Researcher: This site mixes greasy side chains with lysines, amides and an exposed strand edge, so a binder has to cover nonpolar surface without stranding polar groups. The target is a PqqD family protein from an Ignavibacteria bacterium, and the binder is a nanobody, numbered sequentially rather than by an antibody scheme.

Target sequence: MIKSIFKKLSKQKTRIQNQVNLYDLIPQRNFEYEINKENLVNILVPKFSNKFLVQNLLPRLKAPYIKIKLDEIGSAVWLEIDGQKNVGEIARQLEERFGERIQPIEERLAKFFAQLNSNKFITFKKKE

Starting nanobody: EVQLVESGGGLVQPGGSLRLSCAASGRTFSIYQMAWFRQAPGQEREFVAGISDPFGTTLYADSVRGRFTNSRDNSKNTLYLQMNSLRAEDTAVYYCAASRSNIILSMHLPSAMDYWGQGTLVTVSS

Predicted complex (target, then binder):
């Protein structure tokens, strides 16, 4: 499934204005996070999608967030997202850190970033 | 097509532990998410715990957080639920479910699941 996303983009490389390589995209985080007791990232997602409820109710709730826990490698990926590095730069740093543990890196990162984007945990921007 | 088969249910005393397994077969490469749901008699099916590919993104119902651990072996074909500190209210039929959706925030919804196992009964009683 992840390869099909890349393959689809690759098959369209004759369309200059529509050629997008995931590795050239710059991810930005859309939610706050915390480091949990296991030294892993929890993404903090507000329990309510209604803008009025988020602004007026969440500060009063005892547990206002759904916590999405990332594993060791997912946490490392998340922490590399700074709104400045593209996915390719992030991949290179993670491959150096994790070696064989992150392989096959291209497929796994493509799948992971697709999930983050689909859940609005990140957005992508082009280099400016 | 994906088939899911749960195992590991049984009778256990309060405070005890059980480990449930869910073996997946078929087109498992199309699955982004797997989750455990449970259904007590007379109740609606409720979310227990979910996990997604590739880096093990996890979500737990508040009622089980800290007591249950959802995990997957290095193979993507088997999902586990380690249940500790079991209580009477954990008594239910436990179902394994899987989704082709990559929307993590919907994994707690039964309607987001494409495939279901047959269920395994967990009874917590003295």
């Amino acid at each position: 499934m992840i390869k099909s996303i890349f393959k689809k983009l690759s098959k369209q490389k004759t369309r200059i204005q529509n050629q997008v390589n995931l590795y050239d995209l710059i991810p930005q985080r859309n939610f706050e996070y915390e480091i949990n007791k296991e030294n892993l990232v929890n993404i903090l997602v507000p329990k309510f999608s209604n803008k009025f409820l988020v602004q007026n109710l969440l500060p009063r709730l005892k547990a206002p967030y759904i916590k999405i826990k990332l594993d060791e490698i997912g946490s490392a990926v998340w922490l590399e997202i700074d709104g400045q590095k593209n996915v390719g730069e992030i991949a290179r740093q993670l491959e150096e850190r994790f070696g064989e543990r992150i392989q096959p890196i291209e497929e796994r990162l493509a799948k992971f970033f697709a999930q983050l984007n689909s859940n609005k945990f990140i957005t992508f921007k082009k280099k400016e | 097509e994906v088939q899911l088969v749960e195992s590991g249910g049984g009778l256990v005393q309060p405070g005890g532990s059980l480990r449930l397994s869910c073996a997946a077969s078929g087109r498992t490469f199309s699955i982004y998410q797997m989750a455990w749901f449970r259904q007590a008699p007379g109740q609606e099916r409720e979310f227990v715990a979910g996990i997604s590919d590739p880096f093990g993104t996890t979500l737990y119902a508040d009622s089980v957080r800290g007591r249950f651990t959802n995990s997957r072996d290095n193979s993507k074909n088997t999902l586990y639920l380690q249940m500790n500190s079991l209580r009477a209210e954990d008594t239910a039929v436990y179902y394994c479910a899987a989704s082709r959706s990559n929307i993590i925030l919907s994994m707690h919804l039964p309607s987001a699941m494409d495939y279901w196992g047959q269920g395994t009964l967990v009874t917590v009683s003295s």

Modeller: Every structure and change in binding here is computed, not measured. The nanobody's CDR2 runs along the target's strand at I68 to L70 and sets F55 against the helices, while CDR3 reaches the target's S118, N119 and F121.

Researcher: What is the expected binding outcome of the nanobody swaps S30R, S52T, F55Y and G56S together?

Modeller: Probably greatly diminished binding, with no reliable pose. In CDR2, F55 lies against the target's I73, G74, R108, L109 and F112, where tyrosine's hydroxyl may lack a partner. The other positions touch little or nothing, but this trial cannot separate the swaps.

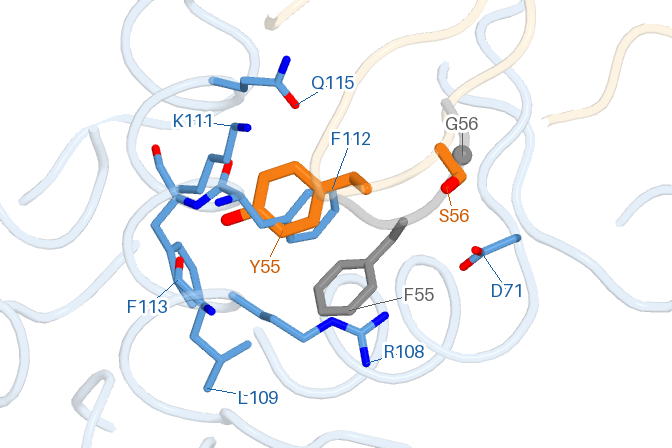
F55Y and G56S laid onto the earlier pose near the target's D71, R108 and F112, with old side chains gray, new ones orange and target residues blue. These views use one predicted model apiece and draw its polar contacts as dashes; some don't hold up in repeat predictions, and the text doesn't count them.

Researcher: Tell me whether H108L, in CDR3, gains or loses affinity.

Modeller: It gains predicted affinity. The histidine makes no steady contact, whereas leucine rests on the target's L57, plausibly extending the nonpolar interface. H108L is carried forward in the best design so far.

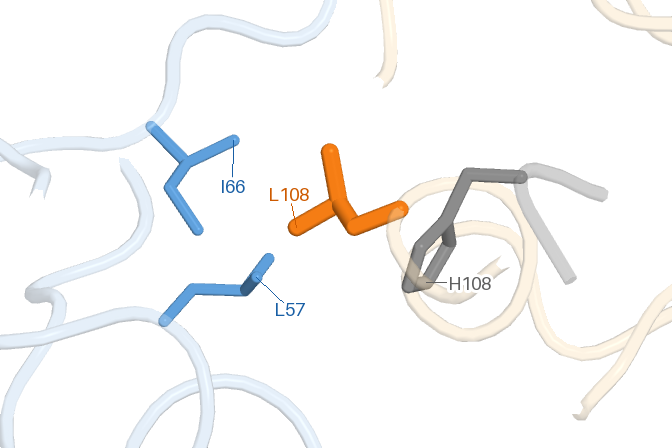
H108L with the target's L57 and I66.

Researcher: Where does S101G with L109V, both in CDR3, stand relative to the best design so far?

Modeller: Far behind in predicted binding, and the pose shifts. Neither serine nor glycine at 101 touches the target steadily, and valine loses only the leucine's light brush with the target's N56. Contacts explain little here; glycine might loosen the loop.

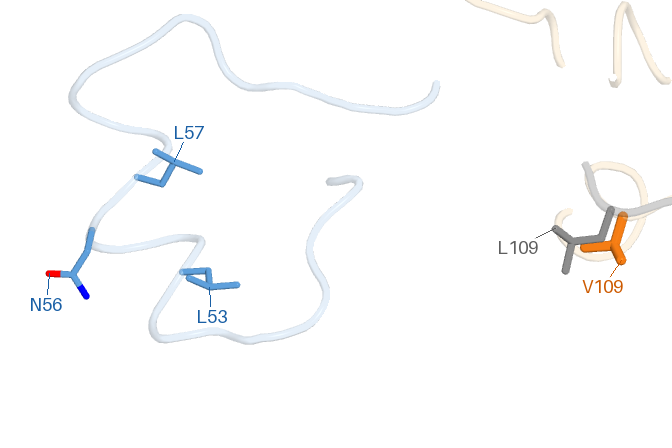
L109V with the target's L53, N56 and L57.

Researcher: What is the expected outcome of F55W with L105F?

Modeller: Probably much weaker binding, and no dependable pose emerges. Both swaps enlarge a side chain already in contact: F55 against the helices, and CDR3's L105 against the target's I66. Either might overfill its space.

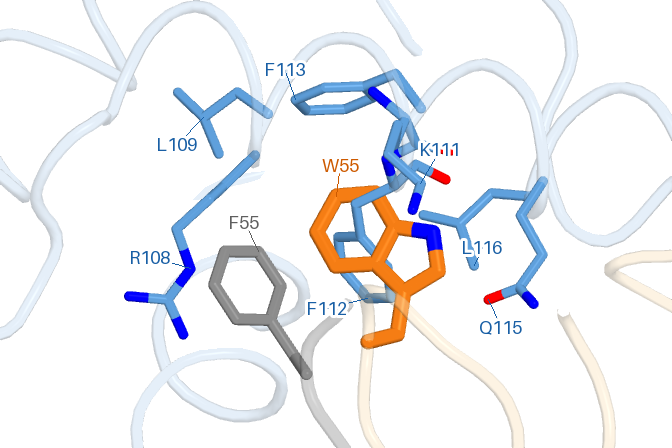
F55W laid onto the earlier pose, with the target's R108, L109 and F112.

Researcher: Does L59G with S101G gain or lose affinity?

Modeller: It loses a great deal of predicted affinity, and its placement is uncertain. CDR2's L59 covers the target's I68, which glycine has no side chain to do. S101G also appears in an earlier large loss, so either swap could be responsible.

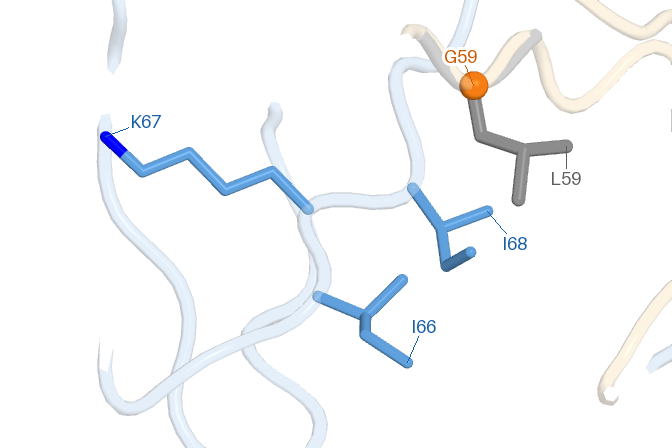
L59G laid onto the earlier pose, with the target's I66, K67 and I68.

Researcher: Where does L108R with M113F, in CDR3, stand?

Modeller: Far behind in the predictions, without a trustworthy pose. Arginine puts a charge where leucine meets the target's L57, a likely mismatch. M113 has no steady target contact, though phenylalanine could disturb the loop itself.

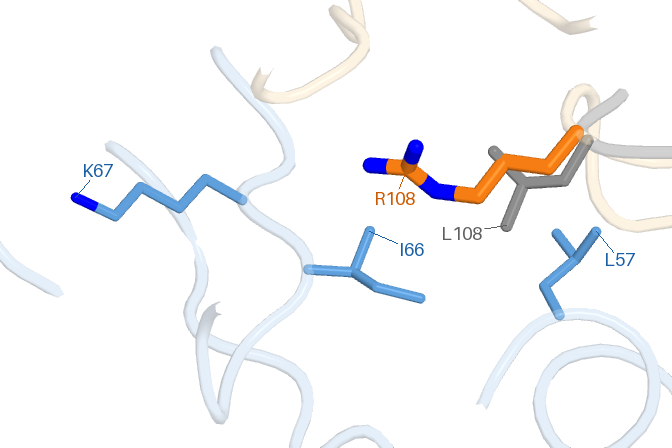
L108R laid onto the earlier pose, with the target's L57, I66 and K67.

Researcher: What is expected from S52H, N102D, I103L and L109W?

Modeller: Probably sharply diminished binding, with no settled pose. In the best design so far, S52 hydrogen-bonds to the target's Q115, N102's backbone bonds to N119, I103 touches S118, and L109 grazes N56. Histidine may be too large for the serine's role, but no swap is isolated.

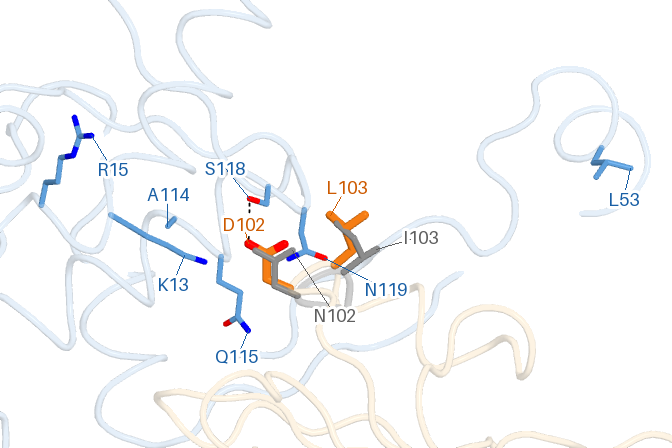
N102D and I103L with the target's Q115, S118 and N119.

Researcher: Tell me whether F55Y with G56T, in CDR2, gains or loses affinity.

Modeller: It loses heavily in the prediction, and no convincing pose forms. F55Y again accompanies a large loss, consistent with a hydroxyl being unwelcome there. However, branched threonine could also strain the loop where glycine skims the target's K69 and D71.

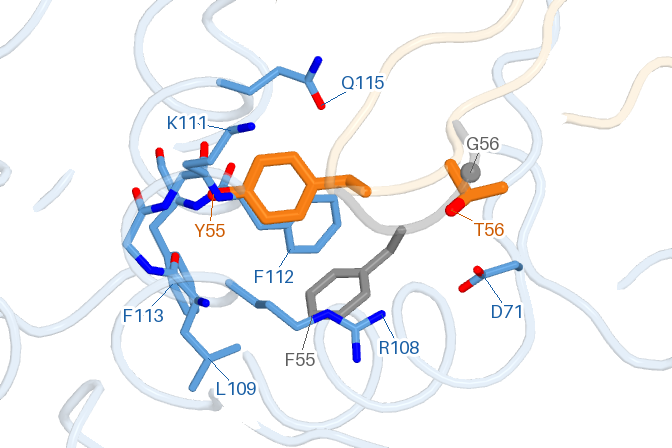
F55Y and G56T laid onto the earlier pose, with the target's D71, R108 and F112.

Researcher: Where does the variant with F55V, T57G, I103V and I104Q stand?

Modeller: Far behind in predicted binding, with no reliable placement. Smaller side chains replace F55 at the helices, T57 at the target's L70 and I103 at S118. Polar glutamine replaces I104, which rests on the target's Q115, N119 and F121. Together they probably give up too much nonpolar contact.

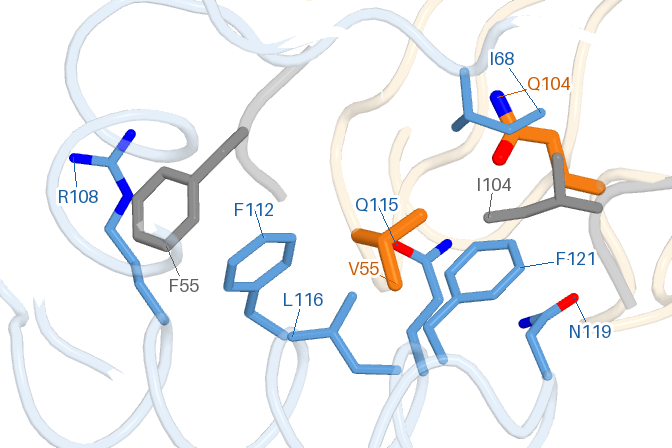
F55V and I104Q laid onto the earlier pose, with the target's F112, Q115, N119 and F121.

Researcher: What is the expected binding outcome of N102D alone?

Modeller: Probably unchanged binding. This CDR3 position bonds to the target's N119 through its backbone, which aspartate does just as asparagine does. The added charge brings no evident benefit, and the swap is not kept here.

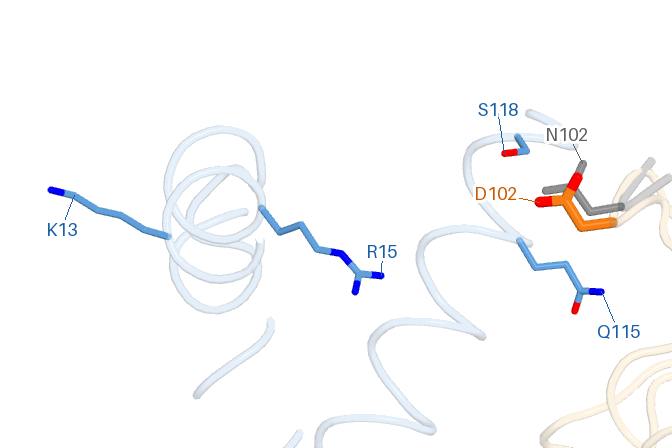
N102D with the target's K13, R15, Q115 and S118.

Researcher: Does G56S with N102D gain or lose affinity?

Modeller: It gains predicted affinity, and both swaps are carried forward. Where glycine only skims the target's D71, serine sits against it and hydrogen-bonds through the backbone, while F55's backbone bond to D71 disappears. D102 keeps the N119 bond and adds one to the target's S118. Since N102D alone is neutral, G56S probably drives the gain, though the pair may cooperate.

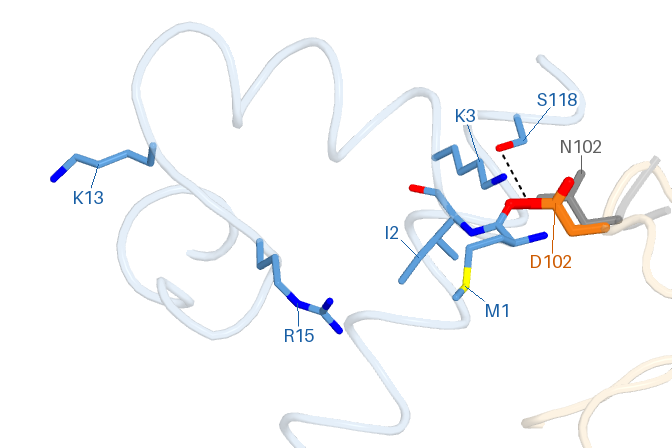
N102D with the target's K13, R15 and S118.

Researcher: Where does S52T, in CDR2, stand against the best design so far?

Modeller: About level in predicted binding, so serine stays. Threonine keeps a hydroxyl and the hydrogen bond to the target's Q115, and its extra methyl appears to add nothing.

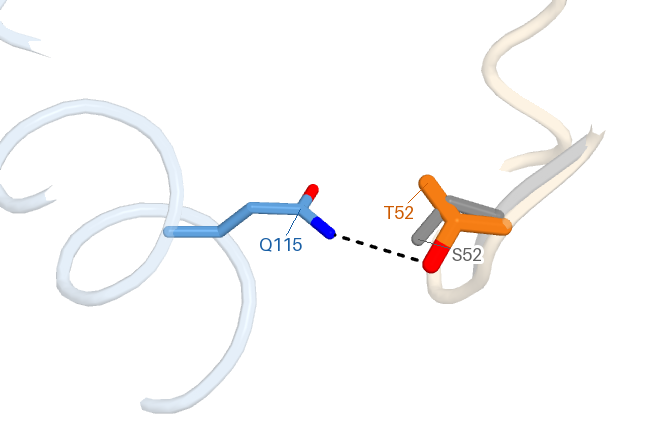
S52T with the target's Q115.

Researcher: What is expected from D53S, next along that loop?

Modeller: Probably about the same binding, and it is not kept here. Aspartate and serine both bond to the target's Q115 through the backbone, which suggests that the negative charge is dispensable.

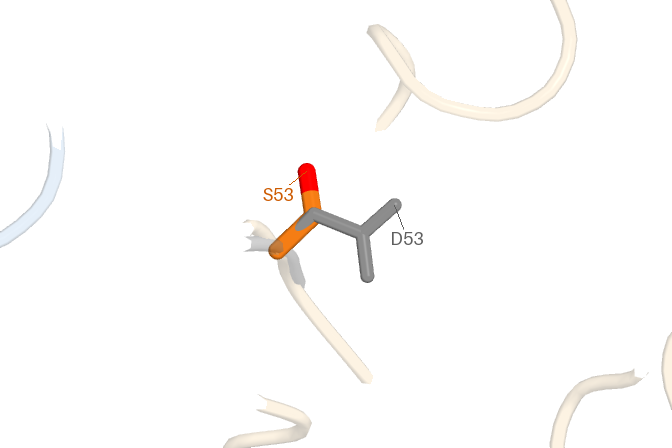
D53S, with no target residue near enough to be drawn.

Researcher: Tell me whether F29S, D53S, R100K and L109N together gain or lose affinity.

Modeller: They gain predicted affinity, and all join the best design so far. Position 29 in CDR1 and positions 100 and 109 in CDR3 have no steady target contact before or after, and S53 keeps the backbone bond to Q115. Elsewhere, the nanobody's I104 now meets the target's I68. A subtle loop adjustment is possible, but no individual swap can be credited.

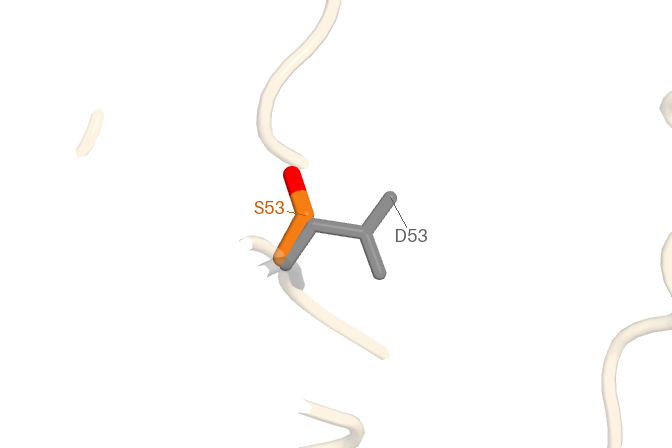
D53S, with no target residue within drawing range.

Researcher: Where does P54Y, in CDR2, stand?

Modeller: Far behind in predicted binding. Proline fits against the target's K111 and F112; tyrosine touches and hydrogen-bonds to K111 but leaves F112. The nanobody's S52 and S53 both lose their bonds to Q115. New contacts, from its R65 to the target's K67, D102 to Q115 and I104 to F121, do not compensate. The compact, rigid proline probably holds this loop in register.

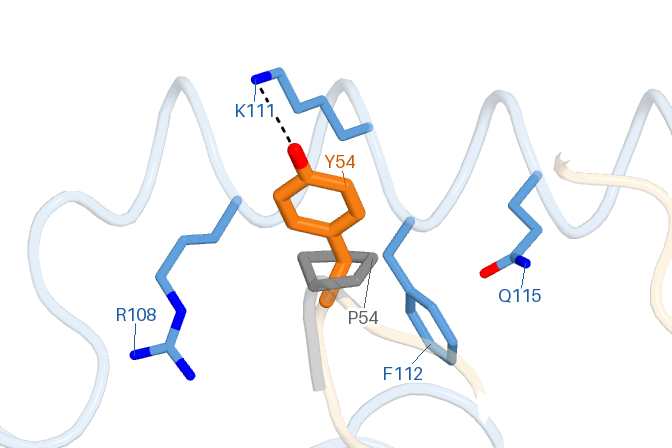
P54Y with the target's R108, K111, F112 and Q115.

Researcher: What is the expected outcome of P54I, D102E, I104V and L105Y?

Modeller: Probably greatly diminished binding, in a shifted pose. I54 meets the target's Q115 instead of K111 and F112, S52 and S53 lose their Q115 bonds, and F55 slides from I73 toward I68, L70 and Q115. In CDR3, E102 and V104 keep their backbone bonds to N119, but valine loses isoleucine's packing against Q115 and N119. Y105 trades the target's I66 for V45 and F121. The disruption resembles that of P54Y, though any of these swaps may contribute.

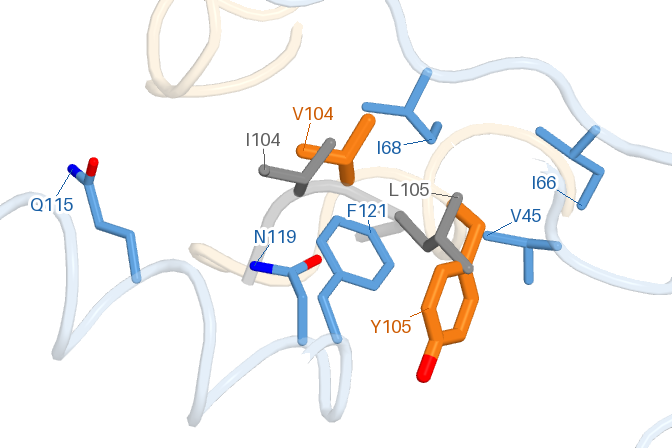
I104V and L105Y with the target's V45, I66, I68 and F121.

Researcher: Does D102L with I104N, in CDR3, gain or lose affinity?

Modeller: It loses much of its predicted affinity, and the pose is unresolved. Asparagine would put an amide where isoleucine covers the target's I68, while leucine would bring a greasy side chain beside polar N119. Both look like poor matches, but their effects cannot be separated.

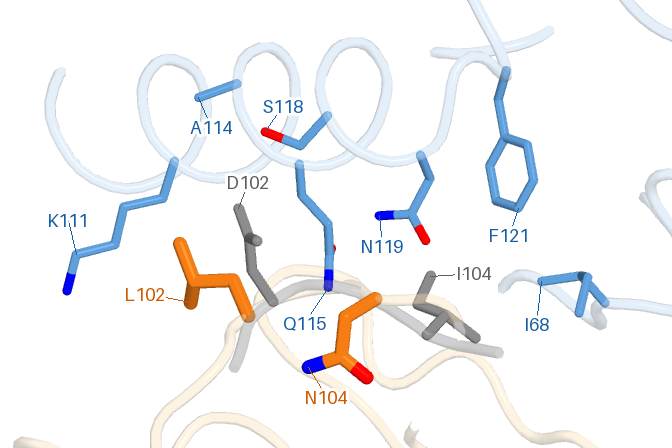
I104N and D102L laid onto the earlier pose, with the target's I68, Q115, S118 and N119.

Researcher: Where does the variant with Y32K, P54G, I104V and L105F stand?

Modeller: Far behind in predicted binding, with no credible pose. CDR1's Y32 only brushes the target's K111 and Q115, but lysine could repel K111. Glycine removes the proline ring from beside F112, valine shortens the side chain at I68, and phenylalanine adds bulk at I66. Any of these could matter.

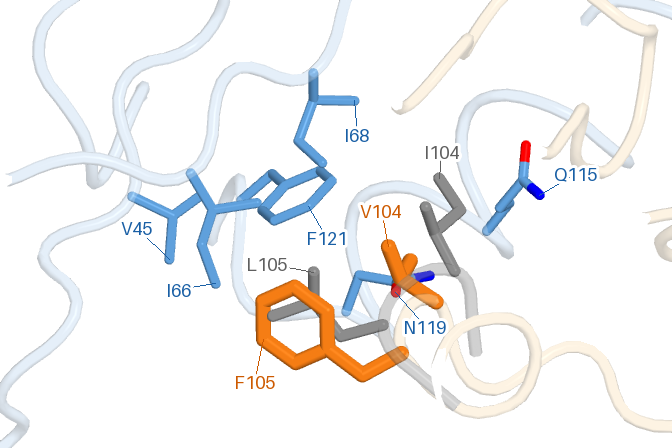
L105F and I104V laid onto the earlier pose, with the target's I66, I68 and F121.

Researcher: Which design is best overall?

Modeller: The one carrying F29S, D53S, G56S, R100K, N102D, H108L and L109N. It is predicted to bind far better than the start, with a confidently modelled interface. The contacts of L108 with the target's L57 and D102 with S118 are no longer steady features of that model.

Final nanobody: EVQLVESGGGLVQPGGSLRLSCAASGRTSSIYQMAWFRQAPGQEREFVAGISSPFSTTLYADSVRGRFTNSRDNSKNTLYLQMNSLRAEDTAVYYCAASKSDIILSMLNPSAMDYWGQGTLVTVSS

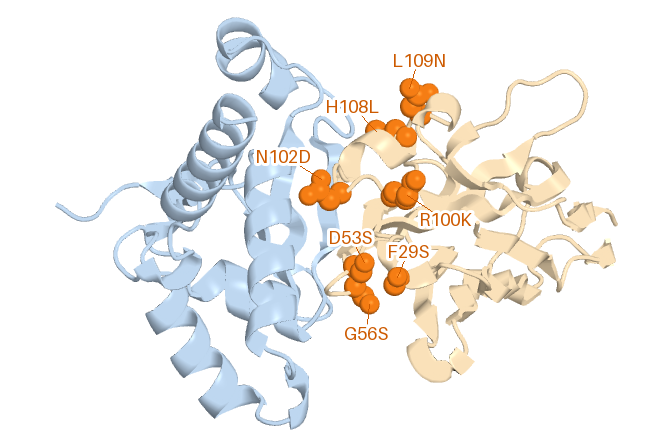
The whole final complex, with the target pale blue, the nanobody pale orange and side chains that differ from the start as orange spheres.

Researcher: What does this target want from a binder?

Modeller: The predictions favor a closely fitted CDR2: proline at 54 against the target's K111 and F112, phenylalanine at 55 against I73, G74, R108, L109 and F112, and serine at 56 beside D71. Serine or threonine at 52 supplies a hydrogen bond to Q115, as does the backbone at 53. Along the target's strand, the nanobody's T57 meets L70, T58 pairs backbones with K69, and L59 covers I68. Framework D62 forms a salt bridge with the target's K47.

In CDR3, they favor asparagine or aspartate at 102, with its backbone bonded to the target's N119, and aliphatic side chains beyond it: I103 at S118, I104 across I68, Q115 and N119, and L105 at I66. Leucine is preferred to histidine at 108.

They argue against replacing P54, most directly with tyrosine, whose new hydrogen bond comes with the loss of existing ones. They also discourage resizing F55, shrinking I104 or making it polar, putting aromatics at 105, a charge at 108, or glycine at 59 or 101. Those warnings are less certain, because each swap appears only alongside others.